Mutational analysis of a minibinder against a PPPDE domain-containing protein

The target is a PPPDE domain-containing protein from Orbiliaceae.

Target sequence: MTSSISLIIYNGGLFKDHWSLFIPTIGEDIGYRLHATGDLRTGFEFELIERYDLENTNRRHTKQFLSEITDVDRVIQVARQTPTPGPSLRSTSYDGPKVRLYQQRNCQDWVIDVLEALESEELVQAGTRSQVKTQS

Starting minibinder sequence: SRREQQRRENDDEVMLFLIKFNRVVFQMGDRGYSRRFEQQLRDILREIRRIIRERDISEENKRMYRRAVRLFREVVRELKAQ

Modelled complex:
Amino acid sequence: MTSSISLIIYNGGLFKDHWSLFIPTIGEDIGYRLHATGDLRTGFEFELIERYDLENTNRRHTKQFLSEITDVDRVIQVARQTPTPGPSLRSTSYDGPKVRLYQQRNCQDWVIDVLEALESEELVQAGTRSQVKTQS
Amino acid sequence: SRREQQRRENDDEVMLFLIKFNRVVFQMGDRGYSRRFEQQLRDILREIRRIIRERDISEENKRMYRRAVRLFREVVRELKAQ
């Protein structure tokens, strides 16, 4: 059975956009949501939501198709095994801009790391990682 | 200088609250509106306002606080309308 993986971009936060990966399981709008959640003080953790409803989400978002996939369980396992950013070592007396930059990259950096790992295992179409560029 | 160091420490504290605020905004968007989320956001904004009134804080962080207040009003209004 063939499914897909998409990038979901959530706008409207205080800092850069939040990213997650989405794999539909019921129609096109309900499925797995995979992301690194947390903050710079506590570090980030992998979170899987199994019946995430894109149409019932209360945040404006953009969906970008990335690849067809067939081995959904392995894709999720790779994401779960991909290290999330730990607590920030920049908490000792520092400039404010580094905290904002670091937080935005961590969320998006994790997604990039997952896509690289998925492509290296041929779990997504070749070139999938290159479709995604971090925001300026 | 000692004054610049104190300003940076104050700014760091405000920035940490702003980061927490941002996280709660996304959590509420993911899980849906609740009075508990709204109260958490209000509590964070109240703490930032207290710090700004009592301590020397950069203009950049004051602007970020005002953006957070606007975002709070917009998100709560939007999510409650659903």

All structures and binding outcomes described here are computer predictions, not measurements.

The binder mutations p.Asn22Asp + p.Gln40Glu improve predicted binding over the starting design. In helix 1, Asp22 does what the asparagine did, hydrogen bonding to the backbone of target Leu14 and lying against target Leu14 and Phe15. Position 40, in helix 2, has no lasting contact with either side chain. Elsewhere, binder Leu18 reaches target Phe15, and binder Arg23 gains a hydrogen bond to target Thr42. A carboxylate may accept the backbone hydrogen bond better than an amide, although neither mutation is tested alone. Both are carried forward.

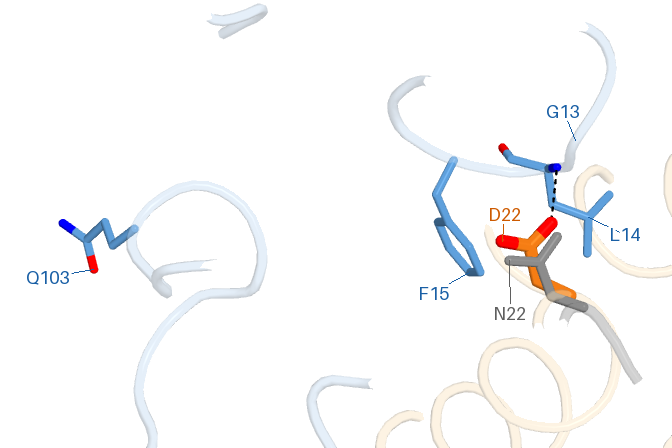
The p.Asn22Asp site beside target Gly13, Leu14 and Phe15, with the old side chain in gray, the new one in orange and target residues in blue. Only one of the repeated predictions is pictured each time, with dashes for its possible hydrogen bonds; only those that persist from model to model count as bonds in the text.

With p.Gly29Trp + p.Arg67Ile + p.Leu79Asn, predicted binding is weaker than for the best design so far. In helix 1, Trp29 lies against target Gly12, Gly13 and Arg59, but the glycine's main-chain hydrogen bond to target Asn58 is gone. In helix 3, Asn79 replaces the leucine's packing against that asparagine with a hydrogen bond, and position 67 stays marginal. The added bulk may not repay the lost backbone bond. The mutations are dropped.

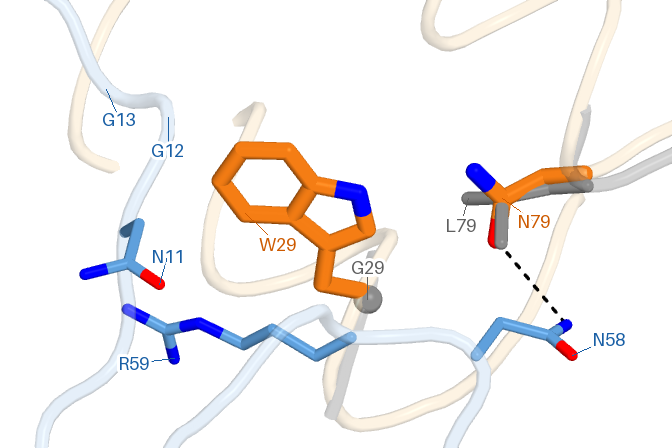
The mutations p.Gly29Trp + p.Leu79Asn, with target Gly12, Gly13, Asn58 and Arg59.

The mutation p.Arg31Leu leaves predicted binding essentially unchanged. Neither side chain at this helix 1 position stays in contact with the target, which probably explains why removing the charge matters little. The binder keeps Arg31.

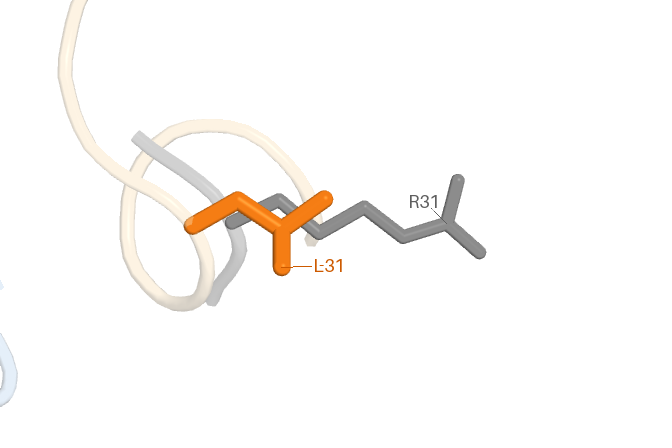
The p.Arg31Leu site, with no target residue near enough to be drawn.

Introducing p.Arg23Gln reduces predicted binding. Binder Arg23, in helix 1, forms a salt bridge with target Asp39 and a hydrogen bond to target Thr42. Glutamine gives up both and bonds to the backbone of target Gly38, while binder Lys20 takes over the salt bridge. In this pose the exchange appears to be a poor one, and Arg23 stays.

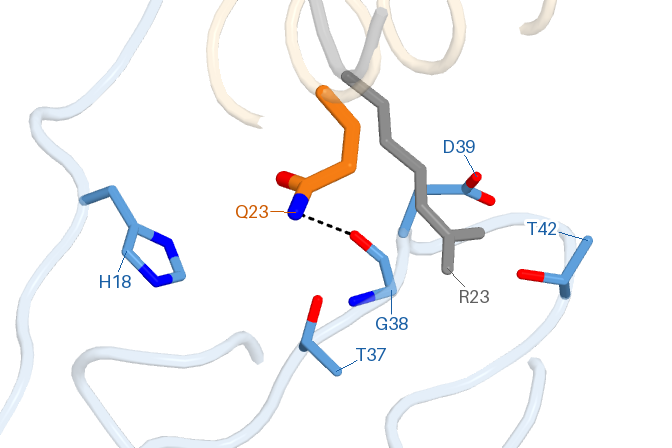
The p.Arg23Gln site among target His18, Gly38, Asp39 and Thr42.

For p.Asp22Phe, predicted binding is much weaker. A phenyl ring cannot reproduce the aspartate's hydrogen bond to the backbone of target Leu14 and may be too large to fit against that loop. The variant cannot be placed reliably on the target, so its contacts are unknown, and it is discarded.

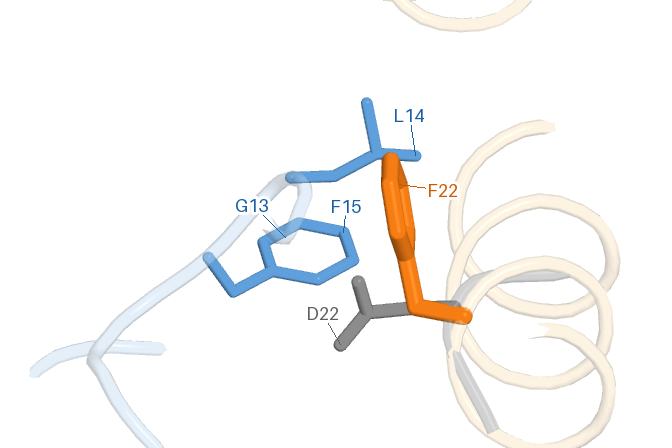
The p.Asp22Phe variant laid onto the earlier design's pose, beside target Gly13, Leu14 and Phe15.

The combination p.Val25Tyr + p.Phe26Val + p.Met64Leu greatly reduces predicted binding. Binder Phe26, in helix 1, rests against target Tyr10, His18 and His35, whereas valine only grazes target Arg59. Its neighbor Tyr25 gains contact with target Gly13, and Leu64 in helix 3 keeps the methionine's contacts with target Leu14 and Phe15. Withdrawing a ring from an aromatic patch is the likeliest cause, though it is not isolated. None of these mutations is kept.

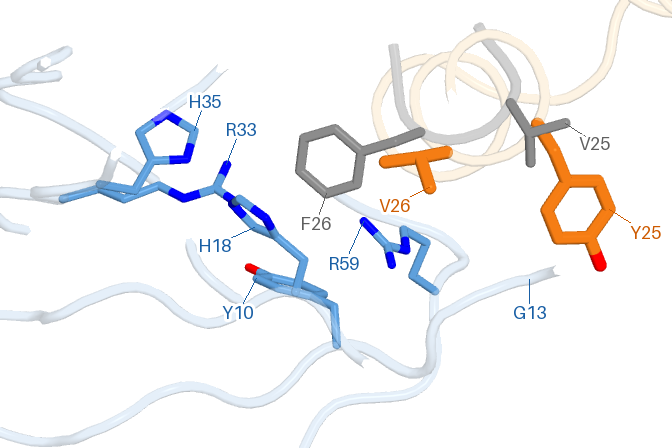
The mutations p.Val25Tyr + p.Phe26Val, with target Tyr10, Gly13, His18, His35 and Arg59.

A design carrying p.Arg23Met + p.Ala68Ile has much weaker predicted binding and is set aside. Methionine cannot make the arginine's polar bonds to target Asp39 and Thr42, and isoleucine adds branched bulk where binder Ala68, in helix 3, meets target Leu14. Either could contribute, but there is no dependable model of the complex to distinguish them.

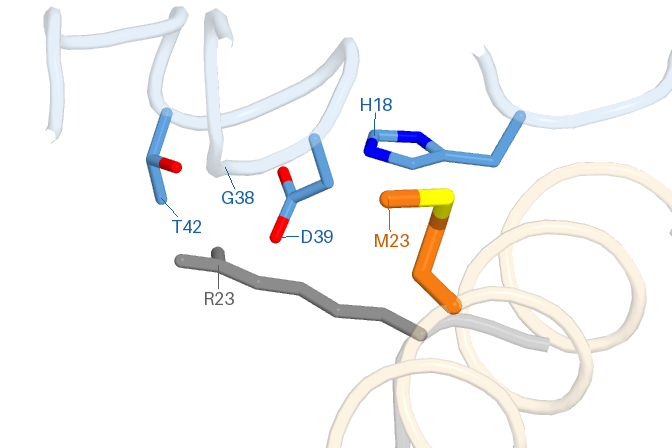
The p.Arg23Met site, with target His18, Gly38, Asp39 and Thr42.

After p.Glu13Lys + p.Gln82Leu, predicted binding is about the same. Position 13 in helix 1 loses a faint contact with target Thr92, while leucine at the binder's C terminus settles against target Asn58, which the glutamine only brushed. Both sites seem peripheral in this pose, and neither mutation is adopted.

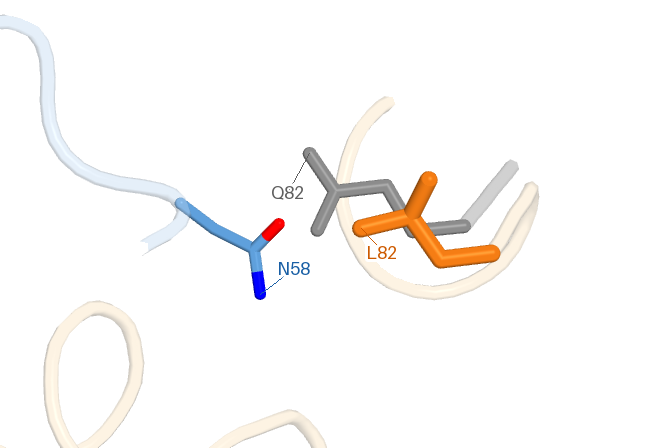
The p.Gln82Leu site next to target Asn58.

The pair p.Gly32His + p.Leu79Ile makes no appreciable difference to predicted binding. Binder positions 32, in a loop, and 79, in helix 3, both lose touch with target Asn58, while the backbone of binder Gly29 gains a hydrogen bond to target Thr57. These changes may be minor or may cancel out. The best design so far stands.

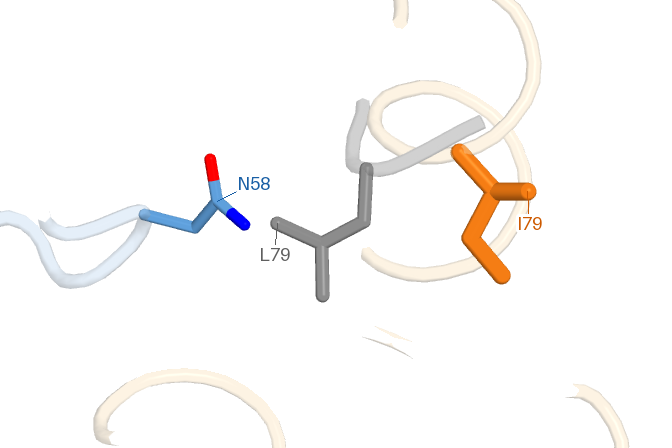
The p.Leu79Ile site next to target Asn58.

With p.Lys20Tyr, predicted binding is stronger. The lysine in helix 1 scarcely reaches target Arg41, whereas tyrosine hydrogen bonds to it and lies against target Asp39, Arg41 and Leu89. A neutral ring with a hydroxyl plausibly suits this mixed charged and nonpolar surface better than a positive charge does. The binder also shifts: its Leu16 moves from target Arg41 and Leu89 to Leu101 and Gln104, and its Phe17 meets target Leu89. Tyr20 is carried forward.

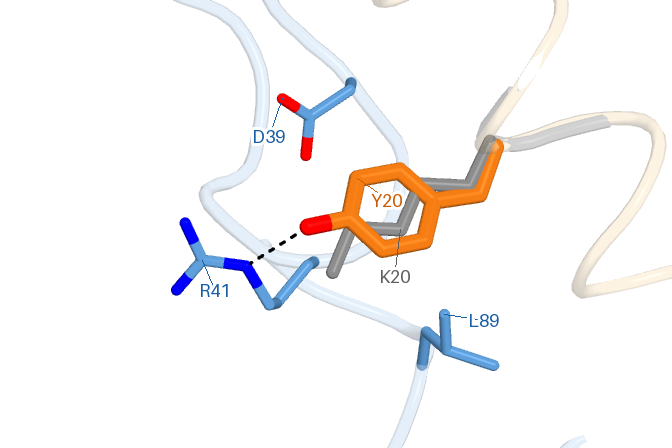
The p.Lys20Tyr site with target Asp39, Arg41 and Leu89, the old binder laid onto the new pose.

Combining p.Tyr20Ile + p.Glu47Gln + p.Met64Phe sharply reduces predicted binding. Binder Ile20 holds none of the tyrosine's contacts, Gln47 in helix 2 loses a marginal contact with target Thr92, and Phe64 still covers target Leu14 and Phe15. The pose moves, undoing the contacts that binder Leu16 and Phe17 had just gained. This points to the missing tyrosine, without excluding the other mutations. The design is not retained.

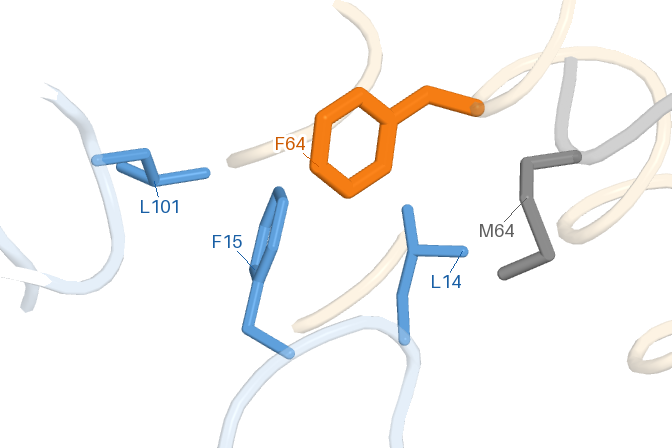
The p.Met64Phe site, with target Leu14, Phe15 and Leu101.

The single mutation p.Asp30Ala makes predicted binding far weaker. Binder Asp30, near the end of helix 1, forms a salt bridge with target Arg33 while sitting close to the like charge of target Glu47. Alanine can have neither interaction, and no reliable binding mode emerges. The attraction apparently outweighs the repulsion, and Asp30 is kept.

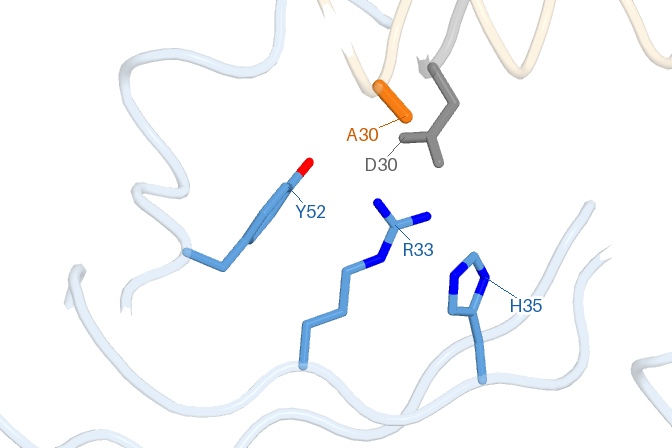
The p.Asp30Ala site, with target Arg33, His35 and Tyr52.

In the p.Asp12Trp design, predicted binding is reduced. The aspartate in helix 1 lightly touches target Leu101, whereas tryptophan lies against target Leu89 and Arg90. The pose shifts, separating binder Leu16 from target Leu101 and Gln104, and binder Phe17 from target Leu89. The large ring seems to win its contacts at its neighbors' expense, and it is not adopted.

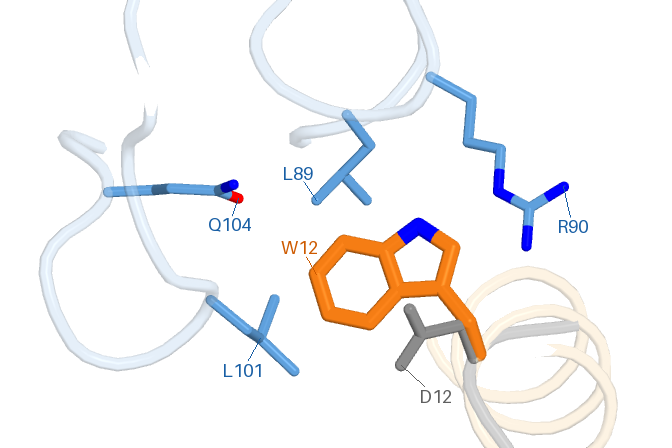
The p.Asp12Trp site with target Leu89, Arg90, Leu101 and Gln104, the old binder laid onto the new pose.

Making p.Gln27Phe gives much weaker predicted binding. Binder Gln27, in helix 1, sits against target Gly38 and hydrogen bonds to target Asp39. Phenylalanine cannot form that bond and may crowd the target strand, although the variant's placement is too uncertain to show this. Gln27 remains.

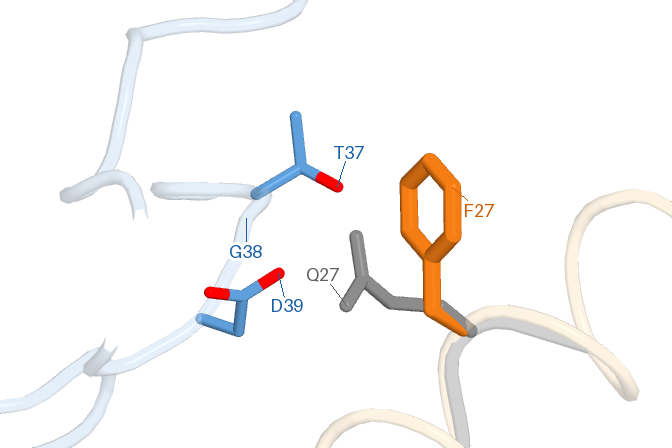
The p.Gln27Phe site beside target Thr37, Gly38 and Asp39.

With p.Phe17Leu + p.Asp22Ser + p.Arg67Leu, predicted binding is greatly reduced. In the best design so far, binder Phe17 contacts target Leu89, binder Asp22 bonds to the backbone of target Leu14 and Phe15, and binder Arg67 only skims target Leu14. Serine may be too short to maintain those backbone bonds, but with simultaneous mutations and no trustworthy structure the cause is unresolved. All are discarded.

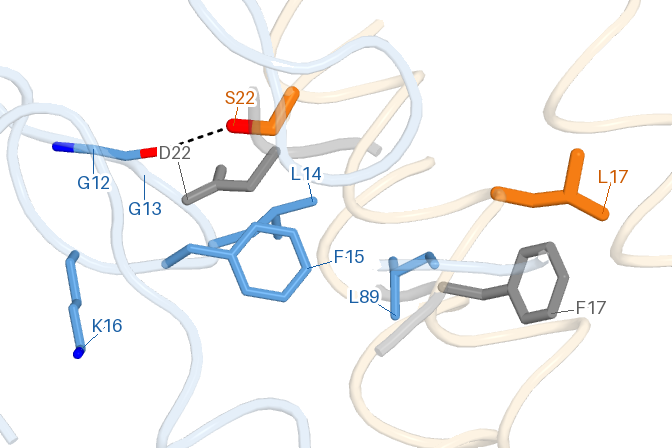
The mutations p.Phe17Leu + p.Asp22Ser, with target Gly13, Leu14, Phe15 and Leu89.

The mutation p.Tyr20Asp leaves predicted binding far weaker. Aspartate forms a salt bridge with target Arg41, but it also brings a negative charge close to target Asp39 and gives up the ring's packing. The binder shifts, and its Leu16 leaves target Leu101 and Gln104. Charge pairing appears to be no substitute for the broad contact of Tyr20, which is retained.

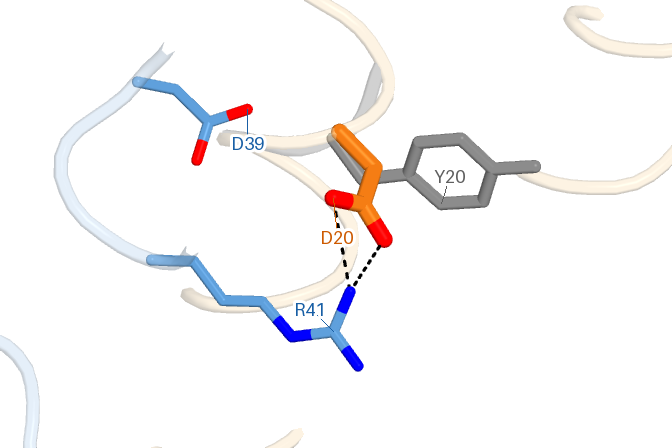
The p.Tyr20Asp site with target Asp39 and Arg41, the old binder laid onto the new pose.

The charge reversal p.Asp22Lys severely reduces predicted binding. Lysine is long and cannot accept hydrogen bonds, so it probably cannot engage the backbone of target Leu14 and Phe15 as aspartate does. No well-defined complex is obtained, and the binder keeps Asp22.

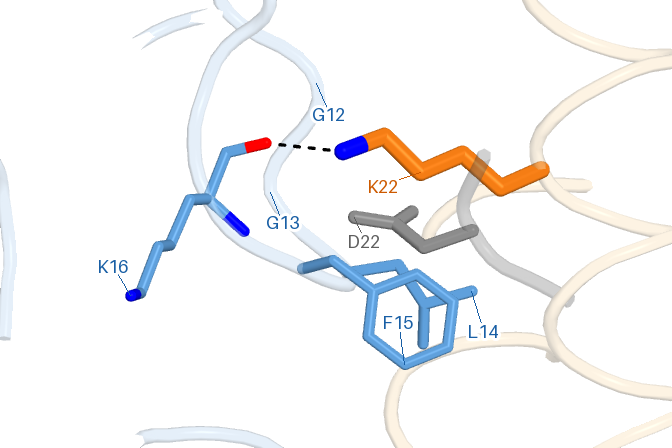
The p.Asp22Lys site beside target Gly13, Leu14, Phe15 and Lys16.

When p.Arg23Gln is made in the design containing Tyr20, predicted binding is improved. Here binder Arg23 hydrogen bonds to target His18 and the backbone of target Gly38, and touches target Asp39 and Phe44 without forming a salt bridge. Glutamine stays against Asp39 and bonds to the backbone of target Leu40, which binder Tyr20 now also contacts. The same mutation reduced predicted binding earlier, and the likely difference is that in the shifted pose there is no salt bridge to lose. Gln23 is carried forward.

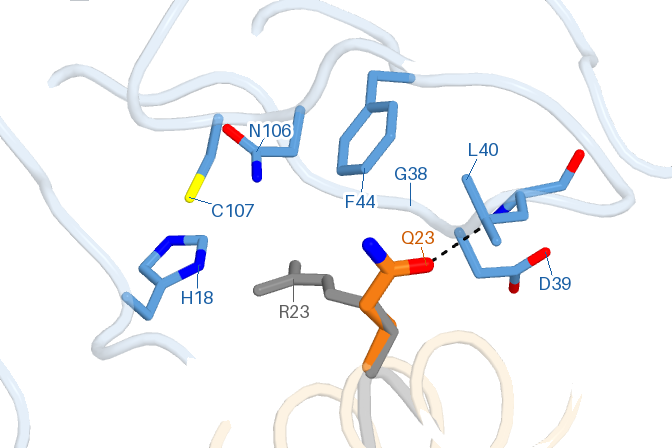
The p.Arg23Gln site among target His18, Gly38, Asp39, Leu40 and Phe44.

The helix 1 mutations p.Asp12Glu + p.Leu16Gln + p.Phe17Arg give stronger predicted binding and are kept. Binder Asp12 and Leu16 previously rested against target Leu101. The longer Glu12 adds a salt bridge with target Arg100 and a hydrogen bond to the Leu101 backbone. Gln16 fits among target Leu89, Leu101 and Gln104, bonding to Gln104 and the backbone of target Val99. Binder Arg17 preserves the phenylalanine's contact with target Leu89, reaches target Thr92 and bonds to the backbone of target Arg90. Nearby, binder Glu13 pairs with target Lys98, and binder Glu47 and Ile51 engage target Thr92. Side chains that both pack and hydrogen bond seem to suit this largely looped region, though no single mutation can be credited.

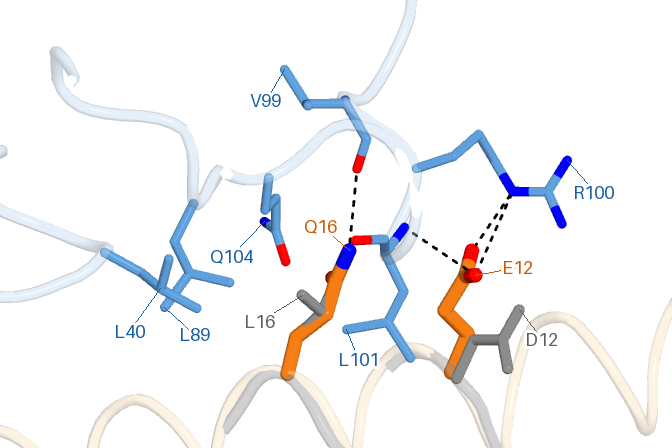
The mutations p.Asp12Glu + p.Leu16Gln, with target Leu89, Val99, Arg100, Leu101 and Gln104.

This design is the best overall, with much stronger predicted binding than the starting design. It carries p.Asp12Glu + p.Leu16Gln + p.Phe17Arg + p.Lys20Tyr + p.Asn22Asp + p.Arg23Gln + p.Gln40Glu, and its interface is modelled with confidence. Binder Glu40, initially without a partner, now forms a salt bridge with target Arg41, though it also lies near the like charge of target Asp39.

Final minibinder sequence: SRREQQRRENDEEVMQRLIYFDQVVFQMGDRGYSRRFEQELRDILREIRRIIRERDISEENKRMYRRAVRLFREVVRELKAQ

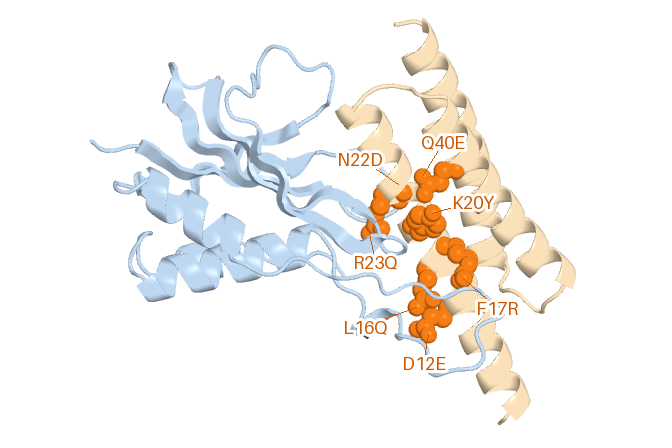
The whole final complex, with the target in pale blue, the binder in pale orange and side chains that differ from the start as orange spheres.

The predictions favor an interface carried mainly by binder helix 1. Position 22 is best served by a compact hydrogen bond acceptor, aspartate, against the backbone of target Leu14 and Phe15, with binder Leu18, Ile19, Phe21, Met64 and Leu71 covering those nonpolar side chains. Tyrosine is favored at position 20, spanning target Asp39, Arg41 and Leu89, as are an acid at 30 for target Arg33 and, less certainly, an aromatic ring at 26 for target Tyr10 and His18. Glutamine suits the target stretch from Gly38 to Leu40, at binder position 27 and, once Tyr20 is present, at 23. Long polar side chains at binder positions 12, 16 and 17 are favored as a group for the region around target Leu89 and Leu101.

The predictions disfavor a bulky or positive residue at binder position 22, aspartate in place of the ring at 20, removal of the acid at 30, and large aromatic side chains at 12 or 27. The mutations tried at 31, 32 and 82 offer little. As position 23 shows, a preference found in one pose is worth testing again once the binder has moved.